Editing a nanobody against a fungal EthD protein

The target was the ethyl tert-butyl ether degradation protein EthD from the fungal order Helotiales, and the sequence used may be a single domain of it.

Target sequence: MASQEIVVTLLYPATEKFDMNYYLTSHMATVEKQFTPTGLTKWQVVKAAPDTGYSTVCHLWFKSKEAADECFASAGNIMADIPNYTDVKPVTIGGQVVGGN

Starting binder, a 125-residue nanobody: QVQLQESGGGTVQPGGSLKLSCSAAPEYMPFFELIGWFRQAPGQEREFVAGILSVGGRTYYADSVKGRFTISRDNAMNAVYLQMNSVKAEDTAVYYCAADFILQRSSAEEDYSYWGQGTQVTVSS

The predicted pose of the binder on its target:
Amino acid sequence: MASQEIVVTLLYPATEKFDMNYYLTSHMATVEKQFTPTGLTKWQVVKAAPDTGYSTVCHLWFKSKEAADECFASAGNIMADIPNYTDVKPVTIGGQVVGGN
Amino acid sequence: QVQLQESGGGTVQPGGSLKLSCSAAPEYMPFFELIGWFRQAPGQEREFVAGILSVGGRTYYADSVKGRFTISRDNAMNAVYLQMNSVKAEDTAVYYCAADFILQRSSAEEDYSYWGQGTQVTVSS
């Protein structure tokens, strides 16, 4: 039986304006505080090579799709914070975790 | 909370064109992995029309509209459009914008969590 756990990945297009310190210490701290009670289980931020077309990648693990939906539907303040660290909007991809260590 | 809004519906002659738009508050639009259009004619089940993905911008169309309808995304306007060309009488329906933050299946109505109220498109002489 497949796991209910899902990952949502946010990919920020390459930009010269991404404040990584603010992102890690302020934005993601708010995400963790607000989403953990609802079902966020892990997050990870990756700095990608700019030649890939993306510069920052965020992975969010949720216990279920329902938990992720609830988190995003209540996340207006988190989503409105994006201009404080970057001038781009992320693209998203999500999916069921079907394996790992 | 999350609200989708359709606009652009109306009456159009057979063979004509009409452009529908779907919007949500700017803070939610970038986070939908999937945005799509469905339609329902009187006495019919709701059917998939078109969808667009966030990553890569891949598009999907029902066979009945391929070559005539185009779905597109405008990130600057925080909107998704359905350009309807060469419209036919059978295109008469209420058109619904639908979206979801996490994709399961792109054409399955039950996998879309958020829906607009619908906009009427009437194809008539």
């Amino acid at each position: 039986m497949a796991s209910q756990e899902i990952v949502v990945t946010l990919l920020y297009p390459a930009t010269e304006k991404f404040d990584m310190n603010y992102y890690l210490t302020s934005h993601m701290a708010t995400v963790e505080k607000q989403f953990t009670p609802t079902g966020l289980t892990k997050w990870q931020v990756v700095k990608a090579a700019p030649d890939t077309g993306y510069s920052t990648v965020c992975h969010l693990w949720f216990k279920s799709k329902e938990a992720a939906d609830e988190c995003f539907a209540s996340a207006g303040n988190i989503m409105a914070d994006i201009p404080n660290y970057t001038d781009v909007k992320p693209v998203t991809i999500g999916g069921q975790v079907v394996g790992g260590n | 909370q999350v609200q989708l809004q359709e606009s652009g519906g109306g009456t159009v002659q057979p063979g004509g064109s009409l452009k529908l738009s779907c919007s949500a508050a700017p803070e939610y639009m970038p986070f939908f992995e999937l945005i799509g259009w469905f339609r329902q004619a009187p006495g019919q089940e709701r059917e998939f029309v078109a969808g667009i993905l966030s990553v890569g911008g891949r598009t999907y169309y029902a066979d009945s509209v391929k070559g005539r309808f185009t779905i597109s995304r405008d990130n600057a306007m925080n909107a998704v459009y359905l350009q309807m060309n060469s419209v036919k009488a059978e295109d008469t329906a209420v058109y619904y914008c639908a979206a979801d933050f996490i994709l399961q299946r792109s054409s399955a109505e039950e996998d879309y969590s958020y829906w607009g109220q619908g906009t009427q498109v009437t194809v008539s002489s």

The site on the target combined a helical stretch from Lys65 to Pro83, a loop bearing Lys89 and Pro90, and strand residues Val8 and Val91 to Gly94. Positions are numbered sequentially along each chain, not by an antibody scheme. Nothing was measured: the structures were computed, and every effect on binding was a model's judgment of the predicted interface. Each candidate was made by editing the best design so far, called the incumbent, and was compared with it.

Candidate 1. The binder edits I102L and Q104G, both in CDR3, were expected to make no real difference. Leu102 still lay against target Val8 and exchanged Lys65 for Phe72 and Gly94, while Gly104 gave up glutamine's contact with target Lys65. Small gains and losses elsewhere appeared to balance, and the starting design remained the incumbent.

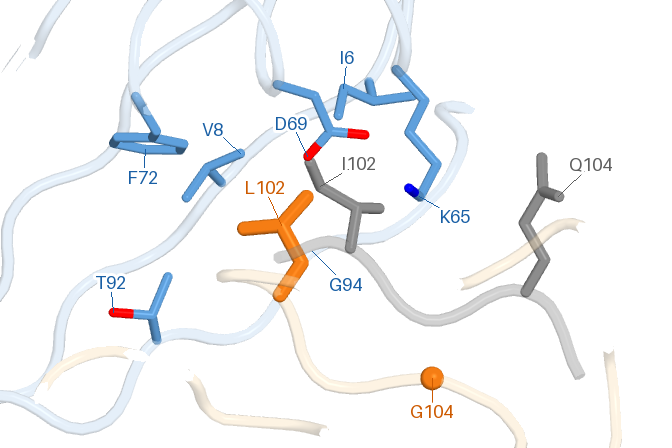
I102L and Q104G near target Val8, Lys65, Phe72 and Gly94, with old side chains in gray, new ones in orange and target residues in blue. Dashes in these pictures mark polar contacts in a single prediction; the text counts only contacts that most of the models share.

Candidate 2. S113R, in CDR3, was expected neither to help nor to hurt. Serine had only grazed target Lys65 and Asp69, whereas arginine rested on Asp69 and formed a salt bridge with it. Surface charge pairs often barely repay the cost of displacing water, which may explain the lack of benefit. The edit was not kept.

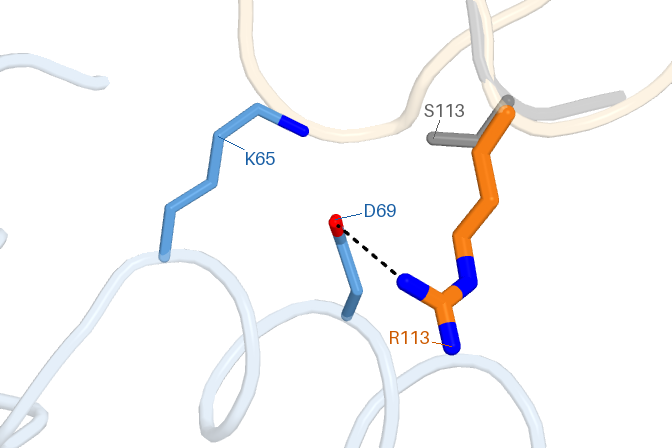
S113R beside target Lys65 and Asp69.

Candidate 3. With Y28L in CDR1, predicted binding was about the same. Leucine preserved the contact with target Met79 but could not reproduce tyrosine's hydrogen bond to the backbone of target Ala73. That bond therefore seemed dispensable in this pose, although the incumbent and its tyrosine stayed.

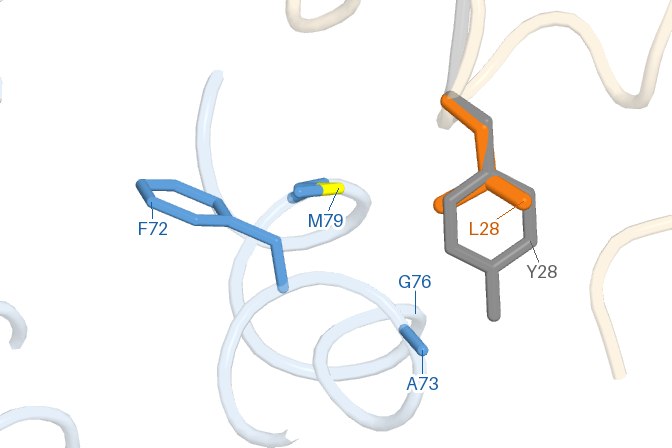
Y28L with target Ala73, Gly76 and Met79.

Candidate 4. Together, the CDR1 edits F31Y and E33Q were expected to help greatly. Tyr31 kept phenylalanine's contacts with target Met79, Ile82 and Pro90, losing Leu10 and adding Lys89. Glu33 had touched target Ile93 and hydrogen-bonded to the backbone of Gly94; Gln33 instead bonded to the backbone of Pro90 and Thr92 and lay along Val91 and Thr92. The pose shifted, bringing binder Phe101 onto target Met79 and binder Ile102 onto target Phe72. This comparison could not divide the credit between the edits, and both passed into the new incumbent.

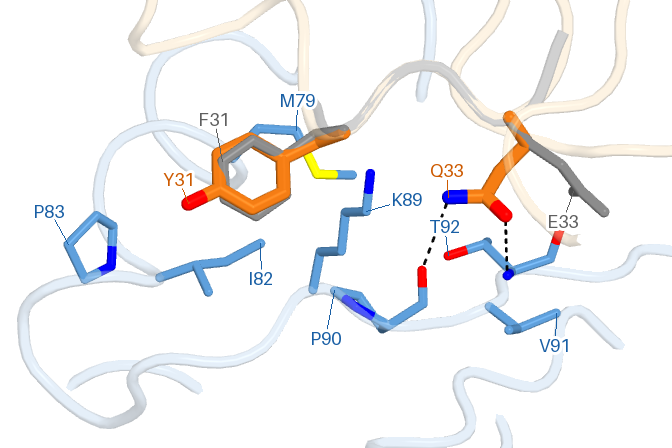
F31Y and E33Q near target Met79, Ile82, Lys89, Pro90 and Thr92, with the old binder laid onto the new pose.

Candidate 5. Q33Y, at the same CDR1 position, was expected to hurt severely. Glutamine had bonded to the backbone of target Pro90 and Thr92, but with tyrosine the binder could not be placed reliably at all. A bulky, rigid ring probably could not occupy the amide's place against the strand. Gln33 was retained.

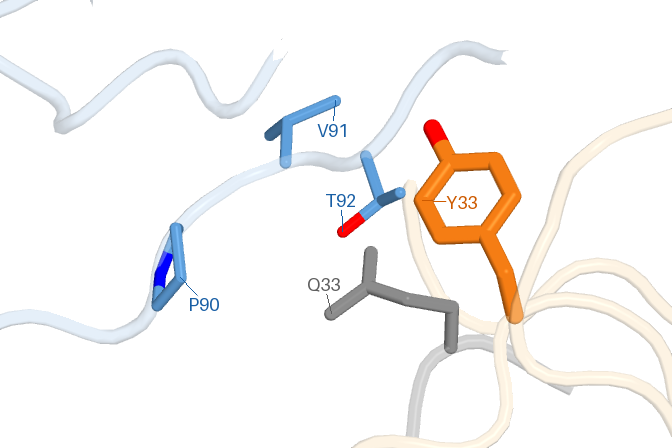
Q33Y beside target Pro90, Val91 and Thr92.

Candidate 6. The CDR2 edit V55I left the prediction essentially unchanged. Valine and isoleucine each touched target Val91, so the extra methyl group found no new partner. The incumbent kept its valine.

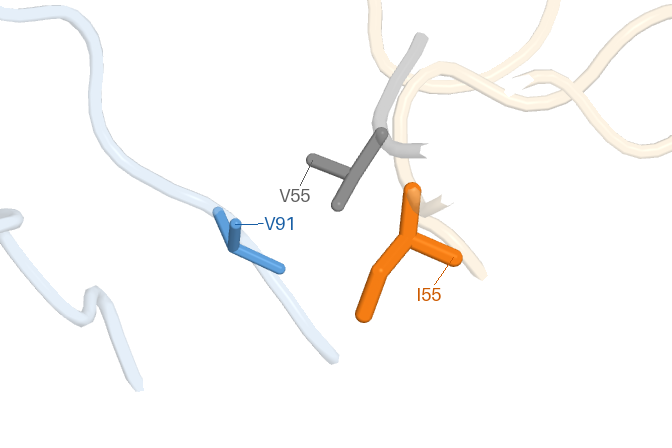
V55I next to target Val91.

Candidate 7. No appreciable effect was expected from Q104S in CDR3. In the incumbent's pose, Gln104 hydrogen-bonded to target Asp69, whereas serine made no lasting contact. Binder Asp111 also ceased to sit close to the like-charged Asp69, perhaps offsetting the loss. As with glycine earlier, a shorter residue was tolerated here but was not adopted.

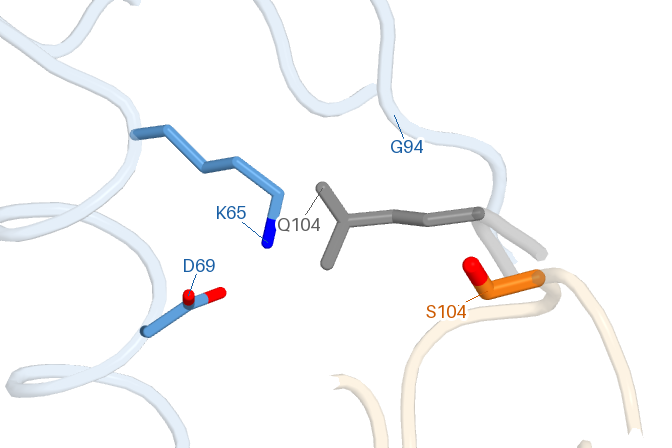
Q104S with target Lys65, Asp69 and Gly94.

Candidate 8. R105S, also in CDR3, was expected to hurt badly. Neither arginine nor serine had a persistent contact with the target, so direct contacts did not explain the result. The pose nevertheless moved, and binder Tyr31 lost target Ile82 and Lys89. Arg105 may have supported the shape of its loop, and it was kept.

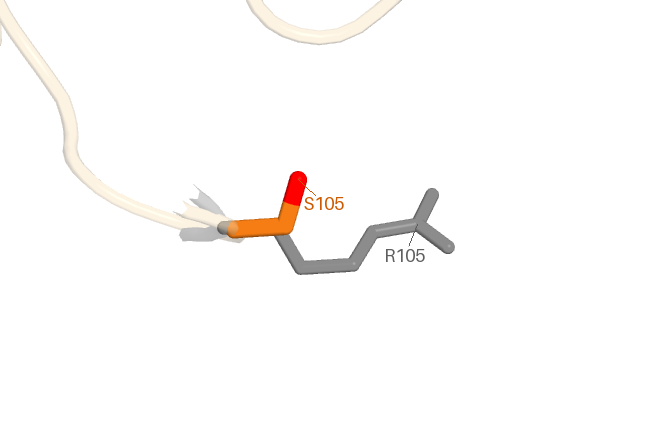
R105S, with the old binder laid onto the new pose and no target residue near enough to be drawn.

Candidate 9. Q33E, which restored the original CDR1 residue, was expected to hurt a great deal. Glutamate lost the hydrogen bonds to the backbone of target Pro90 and Thr92 and touched only Ile93, while the pose regained features of the starting complex. An amide can donate hydrogen bonds to backbone carbonyls, and a carboxylate of nearly the same size cannot, which was the likely cause. This single edit showed that Gln33 mattered to the earlier gain, at least alongside Tyr31. The incumbent stood.

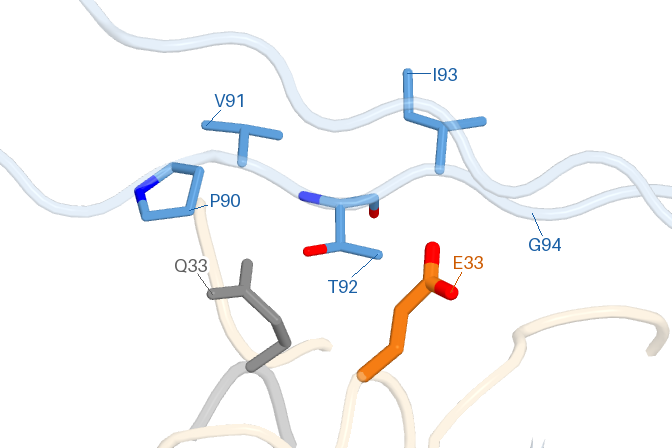
Q33E along the target segment from Pro90 to Gly94.

Candidate 10. The combination of P30R and L34N in CDR1 with E110S in CDR3 was expected to help. The edited residues offered little explanation: Arg30, like proline, only brushed target Lys89, position 34 had no stable contact in either form, and Ser110 lost glutamate's marginal contact with target Lys65 and Asp69. The pose shifted, however, and binder Gln1 and Val2 settled on target Ala73, with Val2 forming a backbone-to-backbone hydrogen bond. Some contacts were lost, including the salt bridge from binder Asp111 to target Lys65. No single edit could be credited, and all three entered the new incumbent.

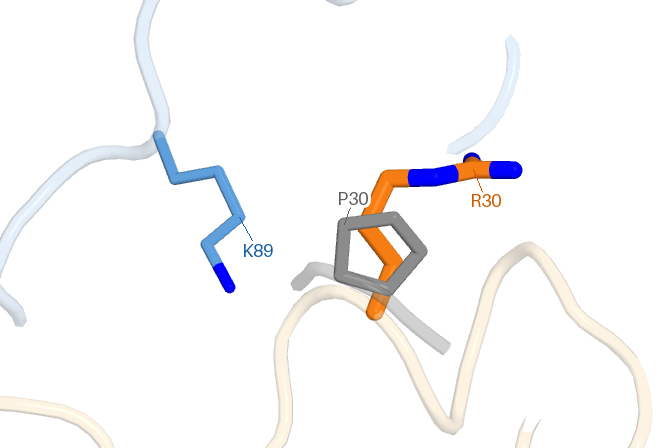
P30R beside target Lys89.

Candidate 11. A large penalty was expected when E27R and Q33K in CDR1 were joined with Y114H in CDR3. Arg27 kept target Gly76 but lost Ala80. Lys33 still bonded to target Thr92 but no longer to Pro90. His114 scarcely reached target Asp69 and Ala73, whereas tyrosine had rested on both and bonded to the Asp69 backbone. The pose moved, leaving binder Arg30 close to the like-charged target Lys89. Any of these changes could have contributed, and the set was discarded.

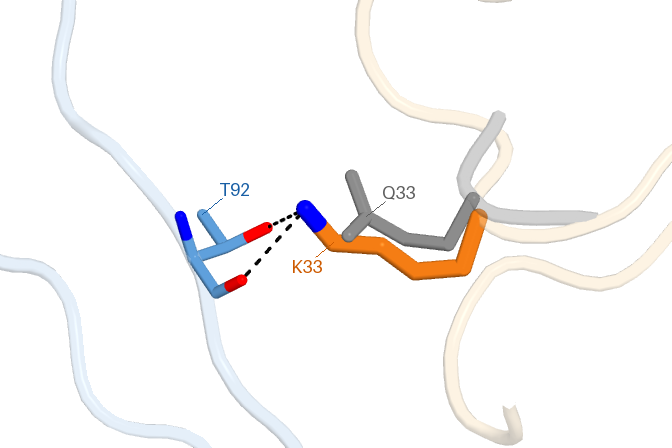
Q33K at target Thr92, with the old binder laid onto the new pose.

Candidate 12. The CDR3 pair F101N and L103H was expected to hurt heavily. Phe101 had lain against target Phe72 and Met79, while Leu103 had covered target Ile93 and paired its backbone with that of Thr92. After the edits, no dependable pose emerged. Putting polar side chains against these nonpolar surfaces was the probable cause, though the share of each edit was unknown. Neither was kept.

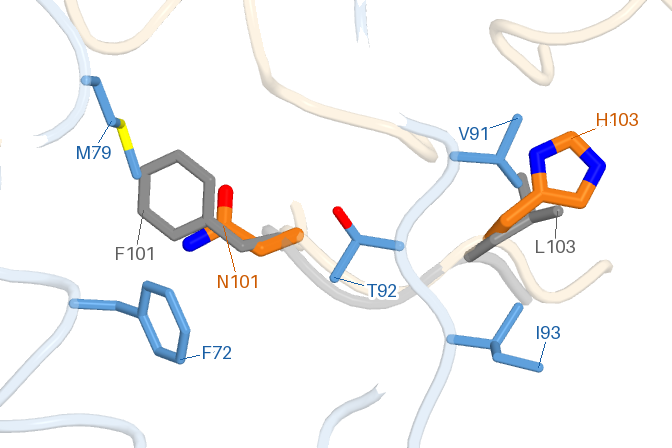
F101N and L103H with target Phe72, Met79, Thr92 and Ile93.

Candidate 13. I102Q, in CDR3, was expected to hurt. Isoleucine had contacted target Val8, Ile93 and Gly94, and glutamine held only Gly94. The salt bridge from binder Asp100 to target Lys65 also disappeared. Since leucine had been tolerated in the first candidate, the position seemed to prefer an aliphatic side chain to a polar one. Ile102 stayed.

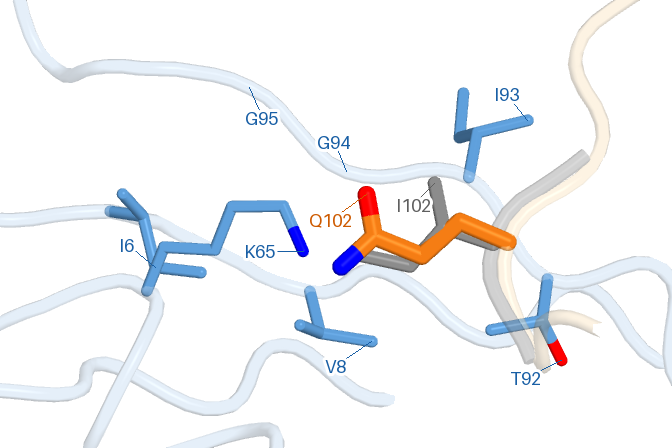
I102Q among target Val8, Lys65, Ile93 and Gly94.

Candidate 14. The CDR3 edit S113P was expected to help. Serine by then hydrogen-bonded to target Lys65 and Asp69; proline gave up those bonds and simply rested on Asp69. Binder Asp100 also lost its salt bridge to target Lys65, so the contacts did not account for the gain. Proline restricts the backbone and may have held the loop in a suitable shape. This candidate became the incumbent.

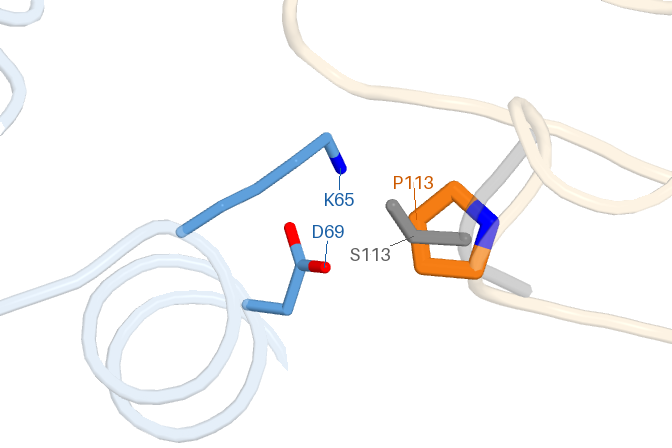
S113P beside target Lys65 and Asp69.

Candidate 15. Combining E27M in CDR1 with L103M and Y114F in CDR3 was expected to hurt. Met27 kept target Ala80 but lost Gly76. Met103 preserved the backbone pairing with target Thr92, although its side chain moved from Ile93 to Val91. Phe114 touched target Phe72 and Ala73 but, lacking a hydroxyl, lost the bond to the Asp69 backbone. Binder Tyr28 also lost its hydrogen bond to target Ala73. The blame could not be apportioned, and the incumbent was unchanged.

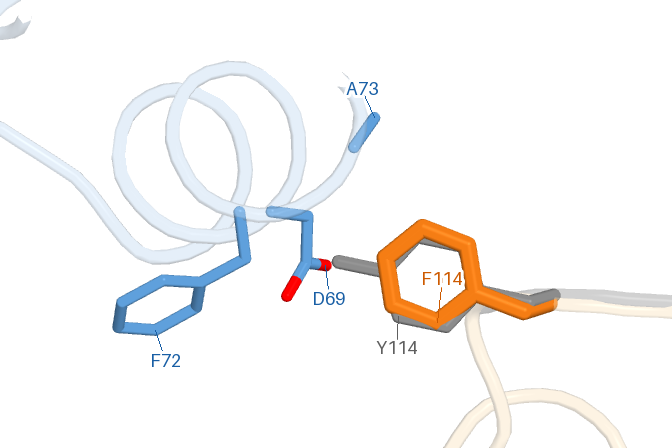
Y114F with target Asp69, Phe72 and Ala73.

Candidate 16. R30Q with F31's original phenylalanine restored by Y31F, both in CDR1, was expected to hurt sharply. Arg30 now lay against target Lys89, which glutamine barely reached. Phe31 retained all of tyrosine's partners, target Met79, Ile82, Lys89 and Pro90, yet binder Gln1 lost its contact with target Ala73 and Val2 lost its backbone bond there. The arginine, the tyrosine hydroxyl or both may have helped position the binder. Both edits were dropped.

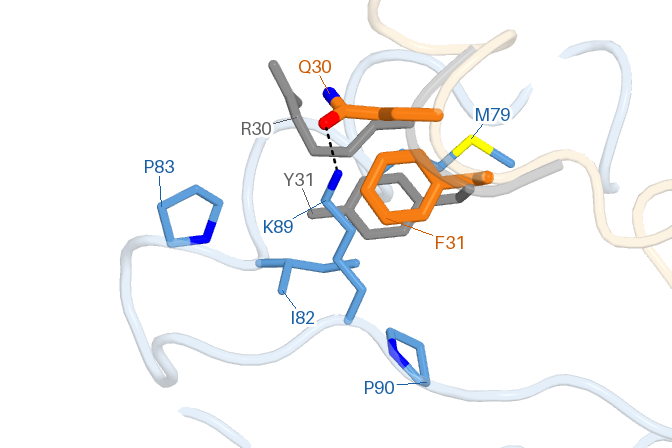
R30Q and Y31F near target Met79, Ile82, Lys89 and Pro90.

Candidate 17. P113L, in CDR3, was expected to hurt very substantially. Leucine touched target Phe72 and Ala73 in addition to proline's partner Asp69, but the pose shifted and binder Gln1 and Val2 left target Ala73. Size alone was an unlikely explanation, because arginine had been tolerated in the starting pose. Loss of proline's constraint, together with leucine's intrusion where the N-terminus had since settled, was more plausible. Pro113 was retained.

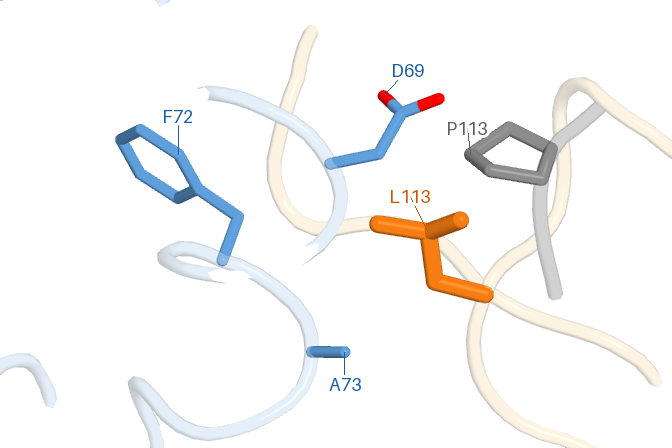
P113L with target Asp69, Phe72 and Ala73.

Candidate 18. R30K in CDR1 and F101L in CDR3 were together expected to hurt greatly. Lysine made only glancing contact with target Lys89, where arginine had rested, and leucine touched the same target Phe72 and Met79 as phenylalanine. Preserving charge and hydrophobicity was thus insufficient, suggesting that the shape of one or both side chains mattered. The incumbent was kept.

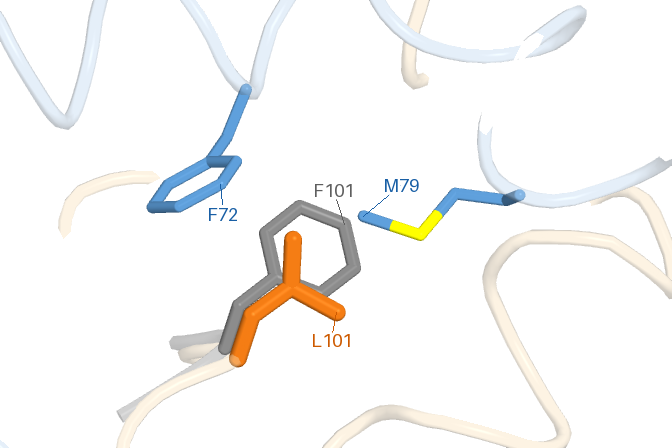
F101L against target Phe72 and Met79.

The best design overall was candidate 14, carrying P30R, F31Y, E33Q, L34N, E110S and S113P. Its interface was predicted with confidence, and it was expected to bind far better than the starting nanobody.

Final sequence: QVQLQESGGGTVQPGGSLKLSCSAAPEYMRYFQNIGWFRQAPGQEREFVAGILSVGGRTYYADSVKGRFTISRDNAMNAVYLQMNSVKAEDTAVYYCAADFILQRSSAESDYPYWGQGTQVTVSS

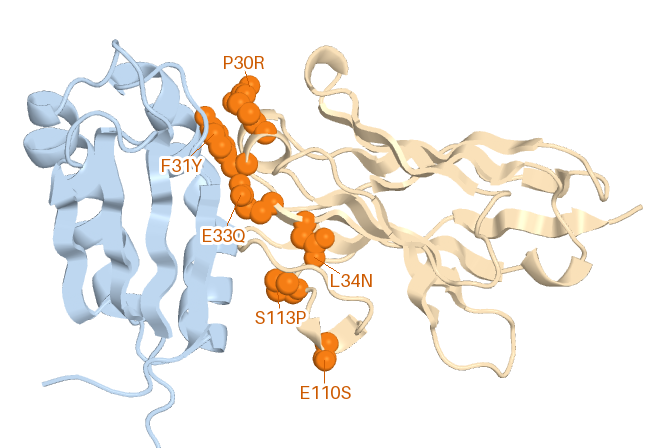
The whole final complex, with the target in pale blue, the binder in pale orange and side chains that differ from the start as orange spheres.

For this target, the predictions favored a binder that combined backbone hydrogen bonds with nonpolar packing. The clearest requirement was glutamine at binder position 33, a neutral amide able to bond to the backbone of target Pro90 and Thr92. Aliphatic side chains at binder positions 102 and 103 covered target Ile93, with Leu103 also pairing with the Thr92 backbone. Aromatic rings at binder positions 31 and 101 met the patch formed by target Phe72, Met79, Ile82 and Pro90. Around target Asp69 and Ala73, the favored arrangement was binder Pro113, Tyr114 and an undisturbed N-terminus. Binder Arg105 was worth keeping despite its lack of contacts, as was Arg30, although the evidence for positions 30, 31, 101, 103 and 114 came only from combined edits.

The predictions argued against glutamate or tyrosine at binder position 33, polar replacements across 101 to 103, serine at 105 and leucine at 113. Binder positions 28, 55 and 104 accepted the substitutions tried without benefit. An added salt bridge to target Asp69 brought no predicted gain, and salt bridges to target Lys65 proved expendable, so the models favored protecting the backbone bonds and nonpolar fit over adding charge pairs.